# Designing a minibinder against acetyl-CoA synthetase

This site on acetyl-CoA synthetase from Desulfococcus sp. 4484_242 mixes hydrophobic side chains with charged ones. The 84-residue binder has to cover the former without stranding the latter away from water or a partner. All structures and binding effects here are computed, not measured, and may be mistaken.

Target sequence: MKLNLSNADQVRAAFEVIMKNAGKVAPRENIVGTLLSPMVPPGQECIIGMIRDTQFGPVIMFGLGGIFVEVLKDVSFRVAPLADEDIDEMIREIKGYKILTGVRGEKAKDIESIKGVLAKLSEIVIDNPEINELDLNPVIVHEKGLSIVDSRVLIG

Starting binder: DDDDDEYNVTVRIRVRSEDDEEEFVIEPPGPVPKLSPEELRESMRTIGRAVRLYFPGDGYEITIDAEPAVEGDGPSETVRLRRR

In silico complex, binder last:
């Protein structure tokens, strides 16, 4: 199913579909996670982003949040459209991959949900060239599902 | 006369902190048309903005290597942008 995004309202609707398919979604506010949803399960923080280059196309980024990105630079990039192999490689390529699979008795996080978000993002940015930037940060990946806590979309 | 020449592009991004350096390689999924100097500068600005978004405060260097998609169709080119 593809969304046809020809104006700001349609882009917003597509963005909401991404967030809905990714599981529980906070509406871009940390306050929701503190006050209205104090029960957001713990999980692994991730970041998913897209920046469109006019010449090279939409560049999608994946990484673990916090110090993994900011200090360790532990991220991966691929240019959309993403094949299934690109998505698998993006996730496995980061040095922190083992944290997602479960270490020291911790259960694996829902990597299939991450793949779903990446696949959907790839479809949307290919189908909607007016989207210049998209940022899902943070994304909290649980044992089942994920929560997109904050998001930004730049059009035009 | 072949104005439809295409290039295989490799973008390398080096991000530096005091004691560490990381390199990221980005390759478009297929060859792209030849790029004017202005188009290359535009891409450098876009990629530079992305680097500053994800790695604020770090120095970086962006290298774009373009090689003809057909072997022997002309010279390879390399363009660099560096920020401290």
């Amino acid at each position: 199913m593809k969304l046809n995004l020809s104006n700001a309202d349609q882009v917003r609707a597509a963005f909401e579909v991404i967030m809905k398919n990714a599981g529980k979604v906070a509406p871009r506010e940390n306050i929701v996670g503190t006050l209205l949803s104090p029960m957001v399960p713990p999980g692994q923080e991730c970041i998913i982003g897209m920046i469109r280059d006019t010449q090279f196309g939409p560049v999608i980024m994946f990484g673990l949040g916090g110090i993994f990105v900011e200090v360790l630079k532990d991220v991966s990039f691929r240019v959309a459209p993403l094949a299934d192999e690109d998505i698998d490689e993006m996730i496995r390529e980061i040095k922190g991959y083992k944290i997602l699979t479960g270490v020291r008795g911790e259960k694996a996080k829902d990597i299939e949900s991450i793949k779903g978000v990446l696949a959907k993002l790839s479809e949307i940015v290919i189908d909607n060239p007016e989207i210049n930037e998209l940022d899902l940060n943070p994304v909290i990946v649980h044992e089942k599902g994920l929560s997109i806590v904050d998001s930004r979309v730049l059009i035009g | 006369d072949d104005d439809d020449d295409e290039y295989n592009v490799t973008v390398r991004i080096r991000v530096r902190s005091e004691d560490d350096e990381e390199e990221f390689v980005i390759e478009p999924p297929g060859p792209v048309p030849k790029l004017s100097p202005e188009e290359l500068r535009e891409s450098m600005r876009t990629i530079g903005r992305a680097v500053r978004l994800y790695f604020p405060g770090d120095g970086y260097e962006i290298t774009i290597d373009a090689e003809p998609a057909v072997e022997g169709d002309g010279p390879s080119e390399t363009v660099r942008l560096r920020r401290r």

Each variant is made from and compared with the working design, the best so far. Residues belong to the binder unless labelled as the target's.

## 1. p.Ile26Met, p.Pro28Met, p.Pro29Phe, p.Leu35Ser

Strand residue Ile26 contacts target Val59 and Phe77, while the loop residues Pro28, Pro29 and Leu35 cover target Gln55, Phe56 and Val79. Once these substitutions are made, the predicted grip is far looser, with no reliable pose. Losing two prolines and a leucine may leave the loop too mobile.

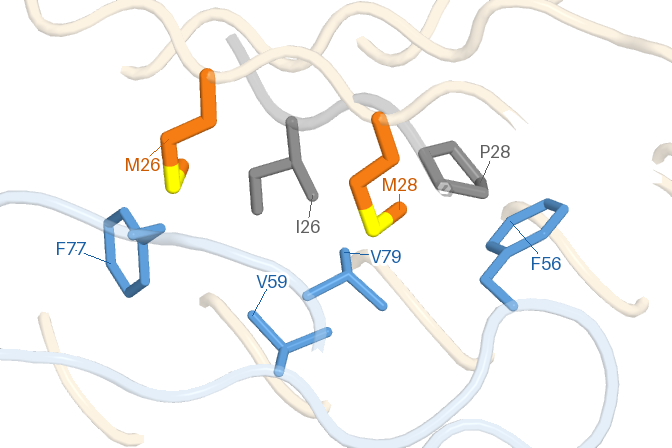
p.Ile26Met and p.Pro28Met are overlaid on the earlier pose, with old side chains gray, new ones orange and target Phe56, Val59, Phe77 and Val79 blue. Each close-up shows one of several predicted models, with close polar atoms joined by dashes; the text counts only contacts that most of the models share.

## 2. p.Glu27Arg, p.Arg49Ala

Strand residue Glu27 grazes target Val79, and helix residue Arg49 forms a salt bridge with target Glu133. With both replaced, predicted engagement is worse. The pose is uncertain, but alanine cannot keep that bridge, which may contribute.

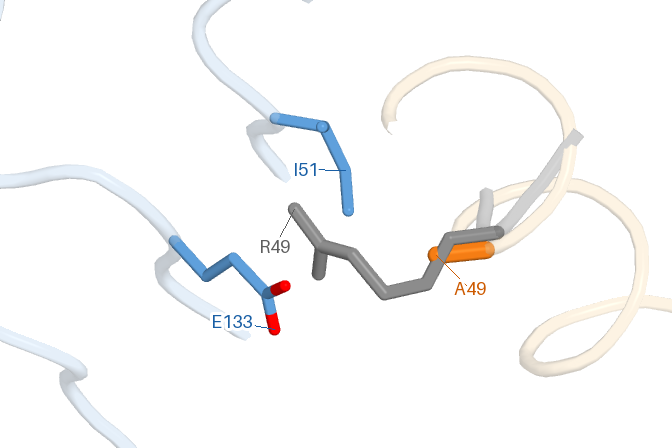
p.Arg49Ala is shown with target Ile51 and Glu133.

## 3. p.Ile26Val, p.Ser43Arg

Ile26 rests on target Val59 and Phe77; helix residue Ser43 hydrogen-bonds to target Asp53 and touches target Phe56. In simulations, this variant binds far less favorably and finds no convincing placement. Arginine may be too large for the serine's niche.

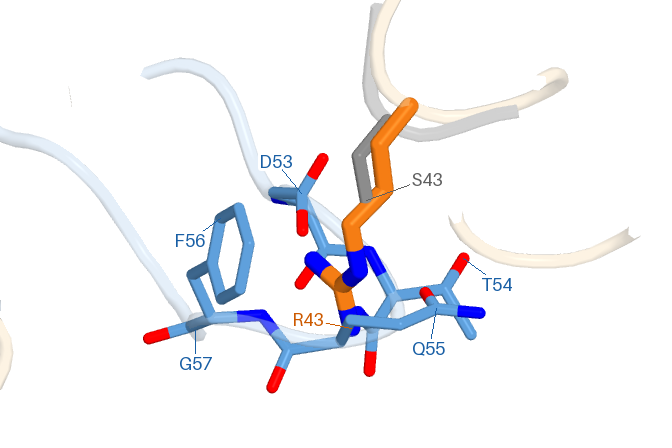
p.Ser43Arg is overlaid on the earlier pose near target Asp53 and Phe56.

## 4. p.Val11Ile, p.Pro28Leu, p.Gly30Tyr, p.Phe55Trp

Strand residue Val11 and loop residue Pro28 touch target Phe56. Also in loops, Gly30 has no steady partner and Phe55 meets target Lys73 and Val75. According to the prediction, the binder now holds better, and all four substitutions are kept.

Ile11 and Leu28 still contact target Phe56, which Tyr30 brushes. Trp55 retains the old contacts, adds target Glu70 and hydrogen-bonds to the backbone of target Val69. Its indole NH, a donor that phenylalanine lacks, may help offset packing lost at Ile26, Ile47 and Tyr54.

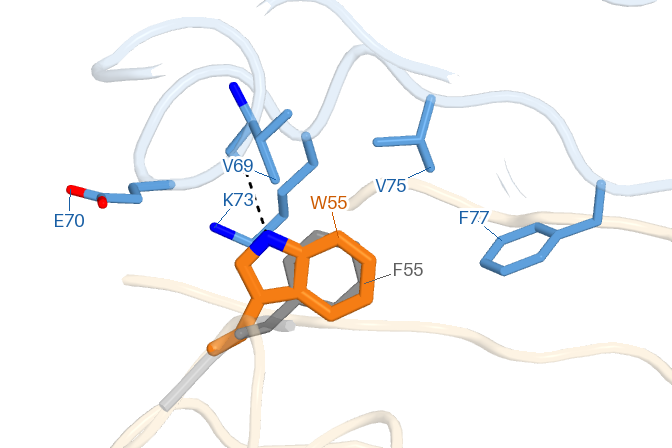
p.Phe55Trp is shown with target Val69, Glu70, Lys73 and Val75.

## 5. p.Ile11Leu, p.Glu22Trp, p.Phe24Tyr, p.Asp58Glu

Ile11 touches target Phe56, and strand residue Phe24 covers target Lys73, Val75 and Phe77. Glu22 and Asp58 pair with target Lys95 and Lys73, respectively. Once they are changed, the binder is expected to grip far more loosely. No dependable pose emerges; removing Glu22's charge or burying a hydroxyl at position 24 could be costly.

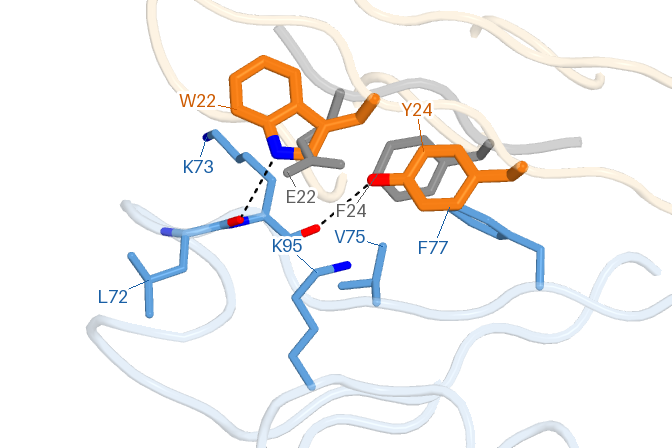
p.Phe24Tyr and p.Glu22Trp appear beside target Lys73, Phe77 and Lys95.

## 6. p.Val32Leu, p.Tyr54Arg

Loop residue Val32 skims target Gln55, and helix residue Tyr54 lies against target Met61. With these substitutions in place, modelled engagement improves, and both carry forward.

Leu32 reaches target Phe56, as Ile47 does again. Arg54 keeps the methionine contact and adds a salt bridge to target Asp135. Both the extra burial and the charge pairing plausibly help.

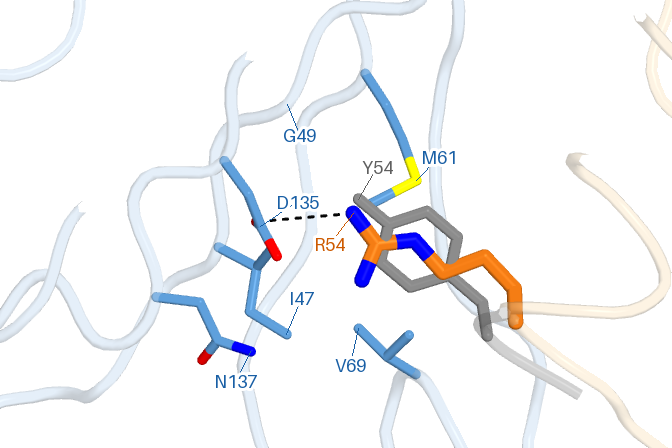
p.Tyr54Arg is shown with target Met61 and Asp135.

## 7. p.Phe24Tyr, p.Thr46Arg, p.Trp55Phe, p.Pro75Glu

Phe24 and Trp55 share target Lys73 and Val75, helix residue Thr46 lightly touches target Ile51 through Asp53, and Pro75 makes no lasting contact. Simulated binding is far less favorable, and the placement is unresolved. Phenylalanine forfeits tryptophan's hydrogen bond, one of several possible causes.

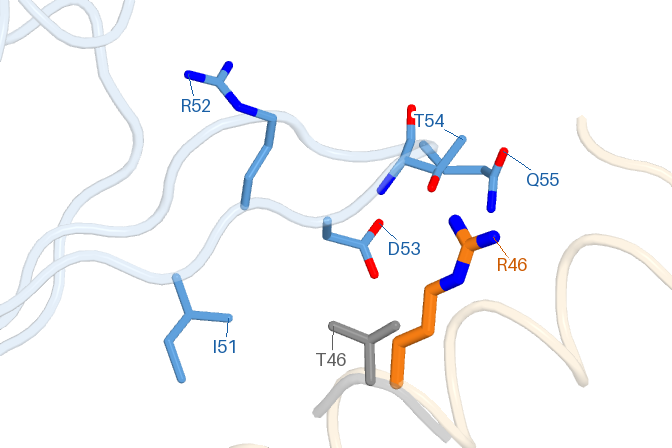
p.Thr46Arg is overlaid on the earlier pose near target Ile51, Arg52 and Asp53.

## 8. p.Glu39Lys, p.Met44Ala

In the helix, Glu39 meets target Gln55 through packing and a backbone hydrogen bond, while Met44 has no regular partner. The prediction is a better hold, so this becomes the working design.

Lys39 keeps the same interactions and Ala44 adds none, while Leu35 leaves target Phe56 and Glu42 loses its bond to target Thr54. These contacts do not explain the gain.

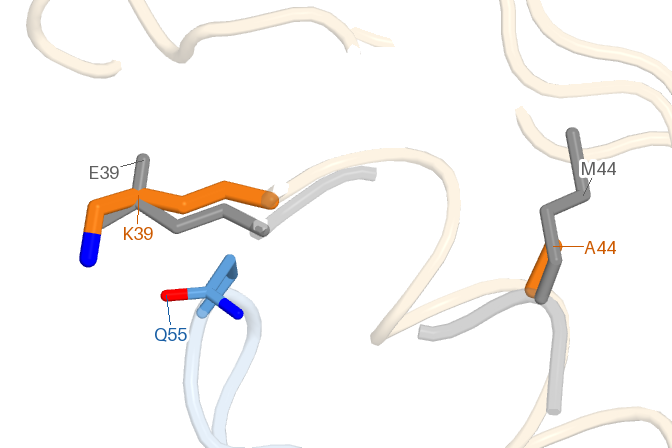
p.Glu39Lys and p.Met44Ala appear with target Gln55.

## 9. p.Ile13Thr, p.Lys39Met, p.Ala50Val, p.Leu53Met

Strand residue Ile13 contacts target Phe77. Along the helix, Lys39 meets target Gln55, Ala50 meets target Ile51, and Leu53 is unengaged. Once all four are replaced, the computed grip loosens.

Thr13 loses its contact, Met39 lacks the backbone hydrogen bond, and Ile47 leaves target Phe56. Val50 stays on target Ile51 and Met53 grazes target Arg152, apparently too little compensation.

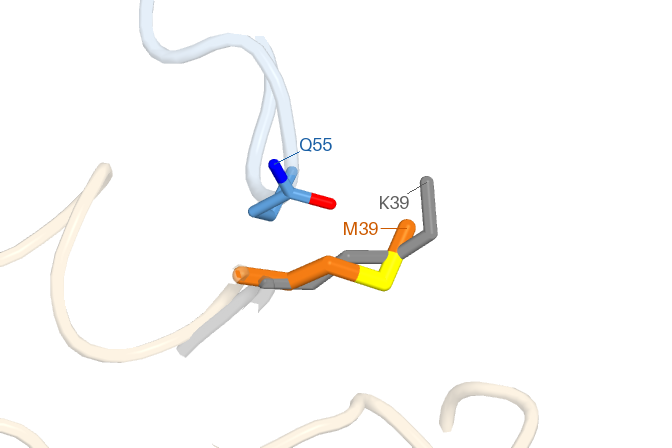
p.Lys39Met is shown with target Gln55.

## 10. p.Val15Leu, p.Glu42Gln, p.Arg54His, p.Asp58Gly

Val15 and Asp58 contact target Lys73, Glu42 hydrogen-bonds to target Gln55, and Arg54 pairs with target Asp135. With these substitutions, predicted engagement is far worse and no pose is trustworthy. Removing the charged partners of two salt bridges is a likely cause.

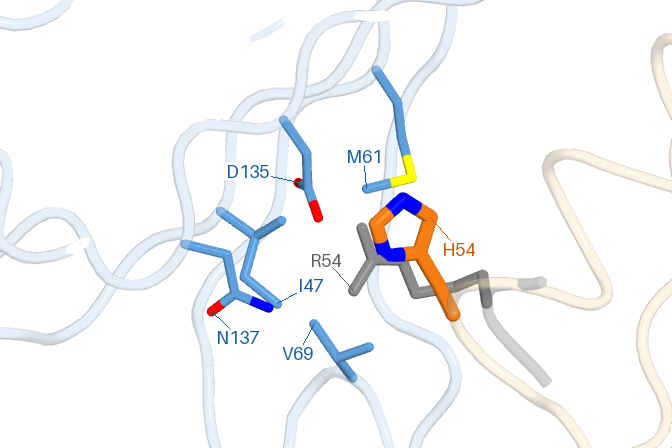
p.Arg54His appears beside target Met61, Val69 and Asp135.

## 11. p.Glu42Ser, p.Ser43His, p.Arg54Lys, p.Trp55Tyr

The old residues make polar interactions with target Gln55, Asp53, Asp135 and Val69, respectively. In simulations, the variant binds far less favorably, without a settled pose. Lysine keeps the charge and tyrosine a donor, but their geometry may not suit, and histidine may crowd position 43.

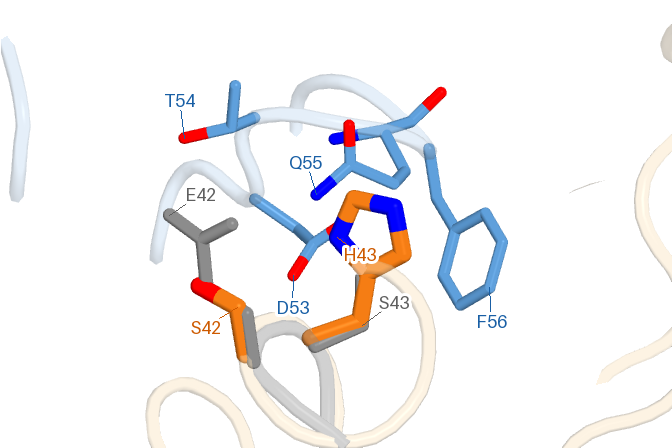
p.Ser43His and p.Glu42Ser are overlaid on the earlier pose near target Asp53, Gln55 and Phe56.

## 12. p.Ser43Arg, p.Ile64Val

Ser43 and strand residue Ile64 both touch target Phe56. According to the prediction, replacing them makes the binder far worse at holding the target, with no clear placement. Arg43 again falls under suspicion, though it has not been tested alone.

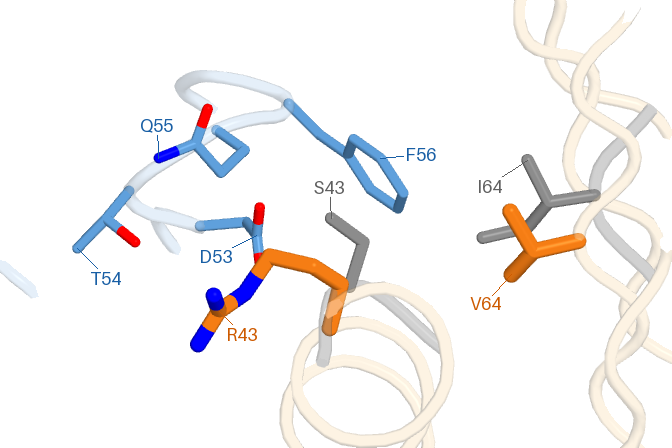
p.Ser43Arg and p.Ile64Val appear with target Asp53 and Phe56.

## 13. p.Leu32Phe, p.Leu40Ala, p.Ser43Asp, p.Ala50Ser

Leu32, Ser43 and, marginally, Leu40 touch target Phe56; Ala50 meets target Ile51. Once these are changed, the expected grip is far looser and the pose indeterminate. Asp43 may repel target Asp53, while the other substitutions could disturb hydrophobic packing.

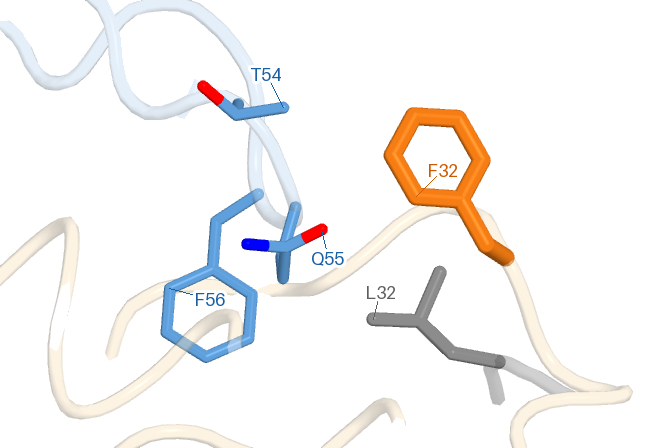
p.Leu32Phe is overlaid on the earlier pose near target Gln55 and Phe56.

## 14. p.Ile26Ala, p.Glu27Gln, p.Arg45Glu, p.Thr63Ile

Of these residues, only Ile26 has a steady partner, target Phe77. With the substitutions in place, modelled engagement is better, and all four are retained.

Ala26 contacts target Phe77 and Arg78, while the other three remain unengaged. Tyr30 gains target Pro81 and Leu40 settles against target Phe56, suggesting a subtly closer fit.

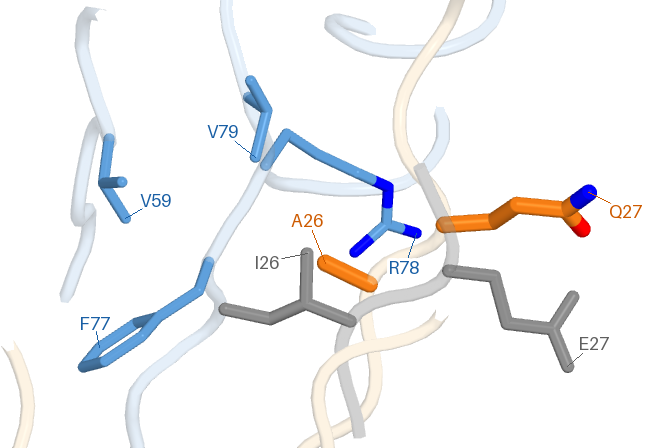
p.Ile26Ala and p.Glu27Gln appear with target Phe77, Arg78 and Val79.

## 15. p.Asp20Gly, p.Glu42Asp, p.Ala50Tyr, p.Gly59Asp

Ala50 contacts target Ile51, Glu42 now only brushes target Thr54 and Gln55, and strand residues Asp20 and Gly59 lack steady partners. Simulated binding is more favorable, and the set carries forward.

Tyr50 spans target Ile51, Met61 and Phe77, Asp42 grazes target Asp53, and the other two stay unengaged. Thr46 gains target Asp53 and Arg54 renews its salt bridge, although Ser43 loses a bond to target Gln55. The ring's broader hydrophobic coverage is a plausible contributor.

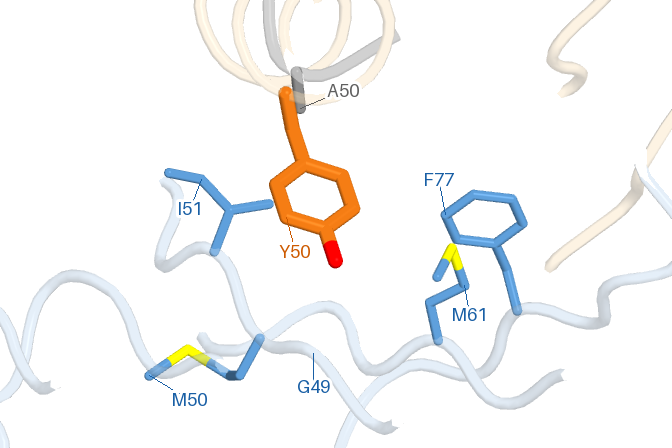
p.Ala50Tyr is shown with target Ile51, Met61 and Phe77.

## 16. p.Val15Glu, p.Tyr30Met, p.Thr46Arg, p.Arg49His

Val15 touches target Lys73, Thr46 touches target Asp53, and Arg49 is now unpaired. Tyr30 rests on target Pro81 and hydrogen-bonds to the backbone of target Phe56. The predicted hold after substitution is far worse.

Glu15 and Arg46 form salt bridges with target Lys95 and Asp53, respectively, but Met30 and His49 have no steady contact and the pose shifts. Tyr50 leaves target Phe77, while Arg54 leaves target Met61 and nears target Arg152. Lost packing and like-charge repulsion probably outweigh the new bridges.

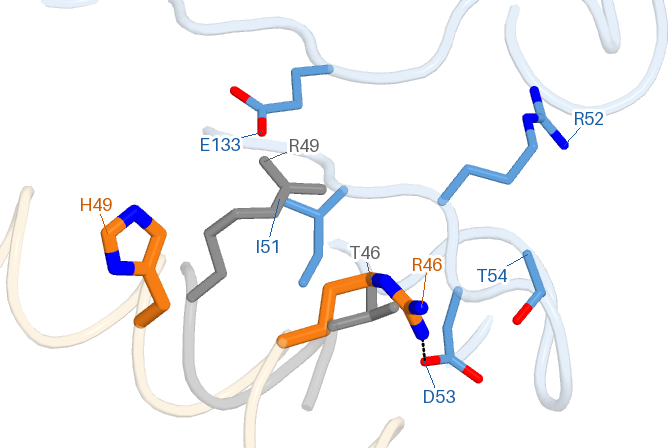
p.Thr46Arg and p.Arg49His appear with target Asp53 and Glu133.

## What the target wants

Variant 15 is the best overall, with far better predicted binding than the starting design.

Final binder: DDDDDEYNVTIRIRVRSEDGEEEFVAQLPYPLPKLSPEKLRDSAETIGRYVRLRWPGDDYEIIIDAEPAVEGDGPSETVRLRRR

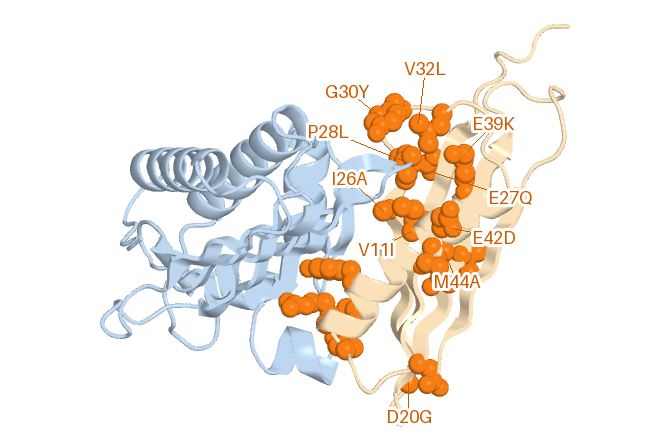
The final complex shows the target in pale blue, the binder in pale orange and side chains changed from the start as orange spheres.

The predictions favor aliphatic side chains around target Phe56, supplied by Val9, Ile11, Leu28, Leu32, Leu40, Ile47 and Ile64. Target Phe77 is covered by Ile13, small Ala26 and the aromatic rings of Phe24 and Tyr50.

Around this core, they favor hydrogen-bonding aromatics at positions 30 and 55, serine at 43 beside target Asp53, arginine at 54 for target Asp135, and acids at 22 and 58 for target Lys95 and Lys73.

Because substitutions come in groups, individual preferences remain inferences. The predictions argue against bulky or acidic residues at 43, tyrosine at 24, arginine at 46, and trading established packing for extra salt bridges.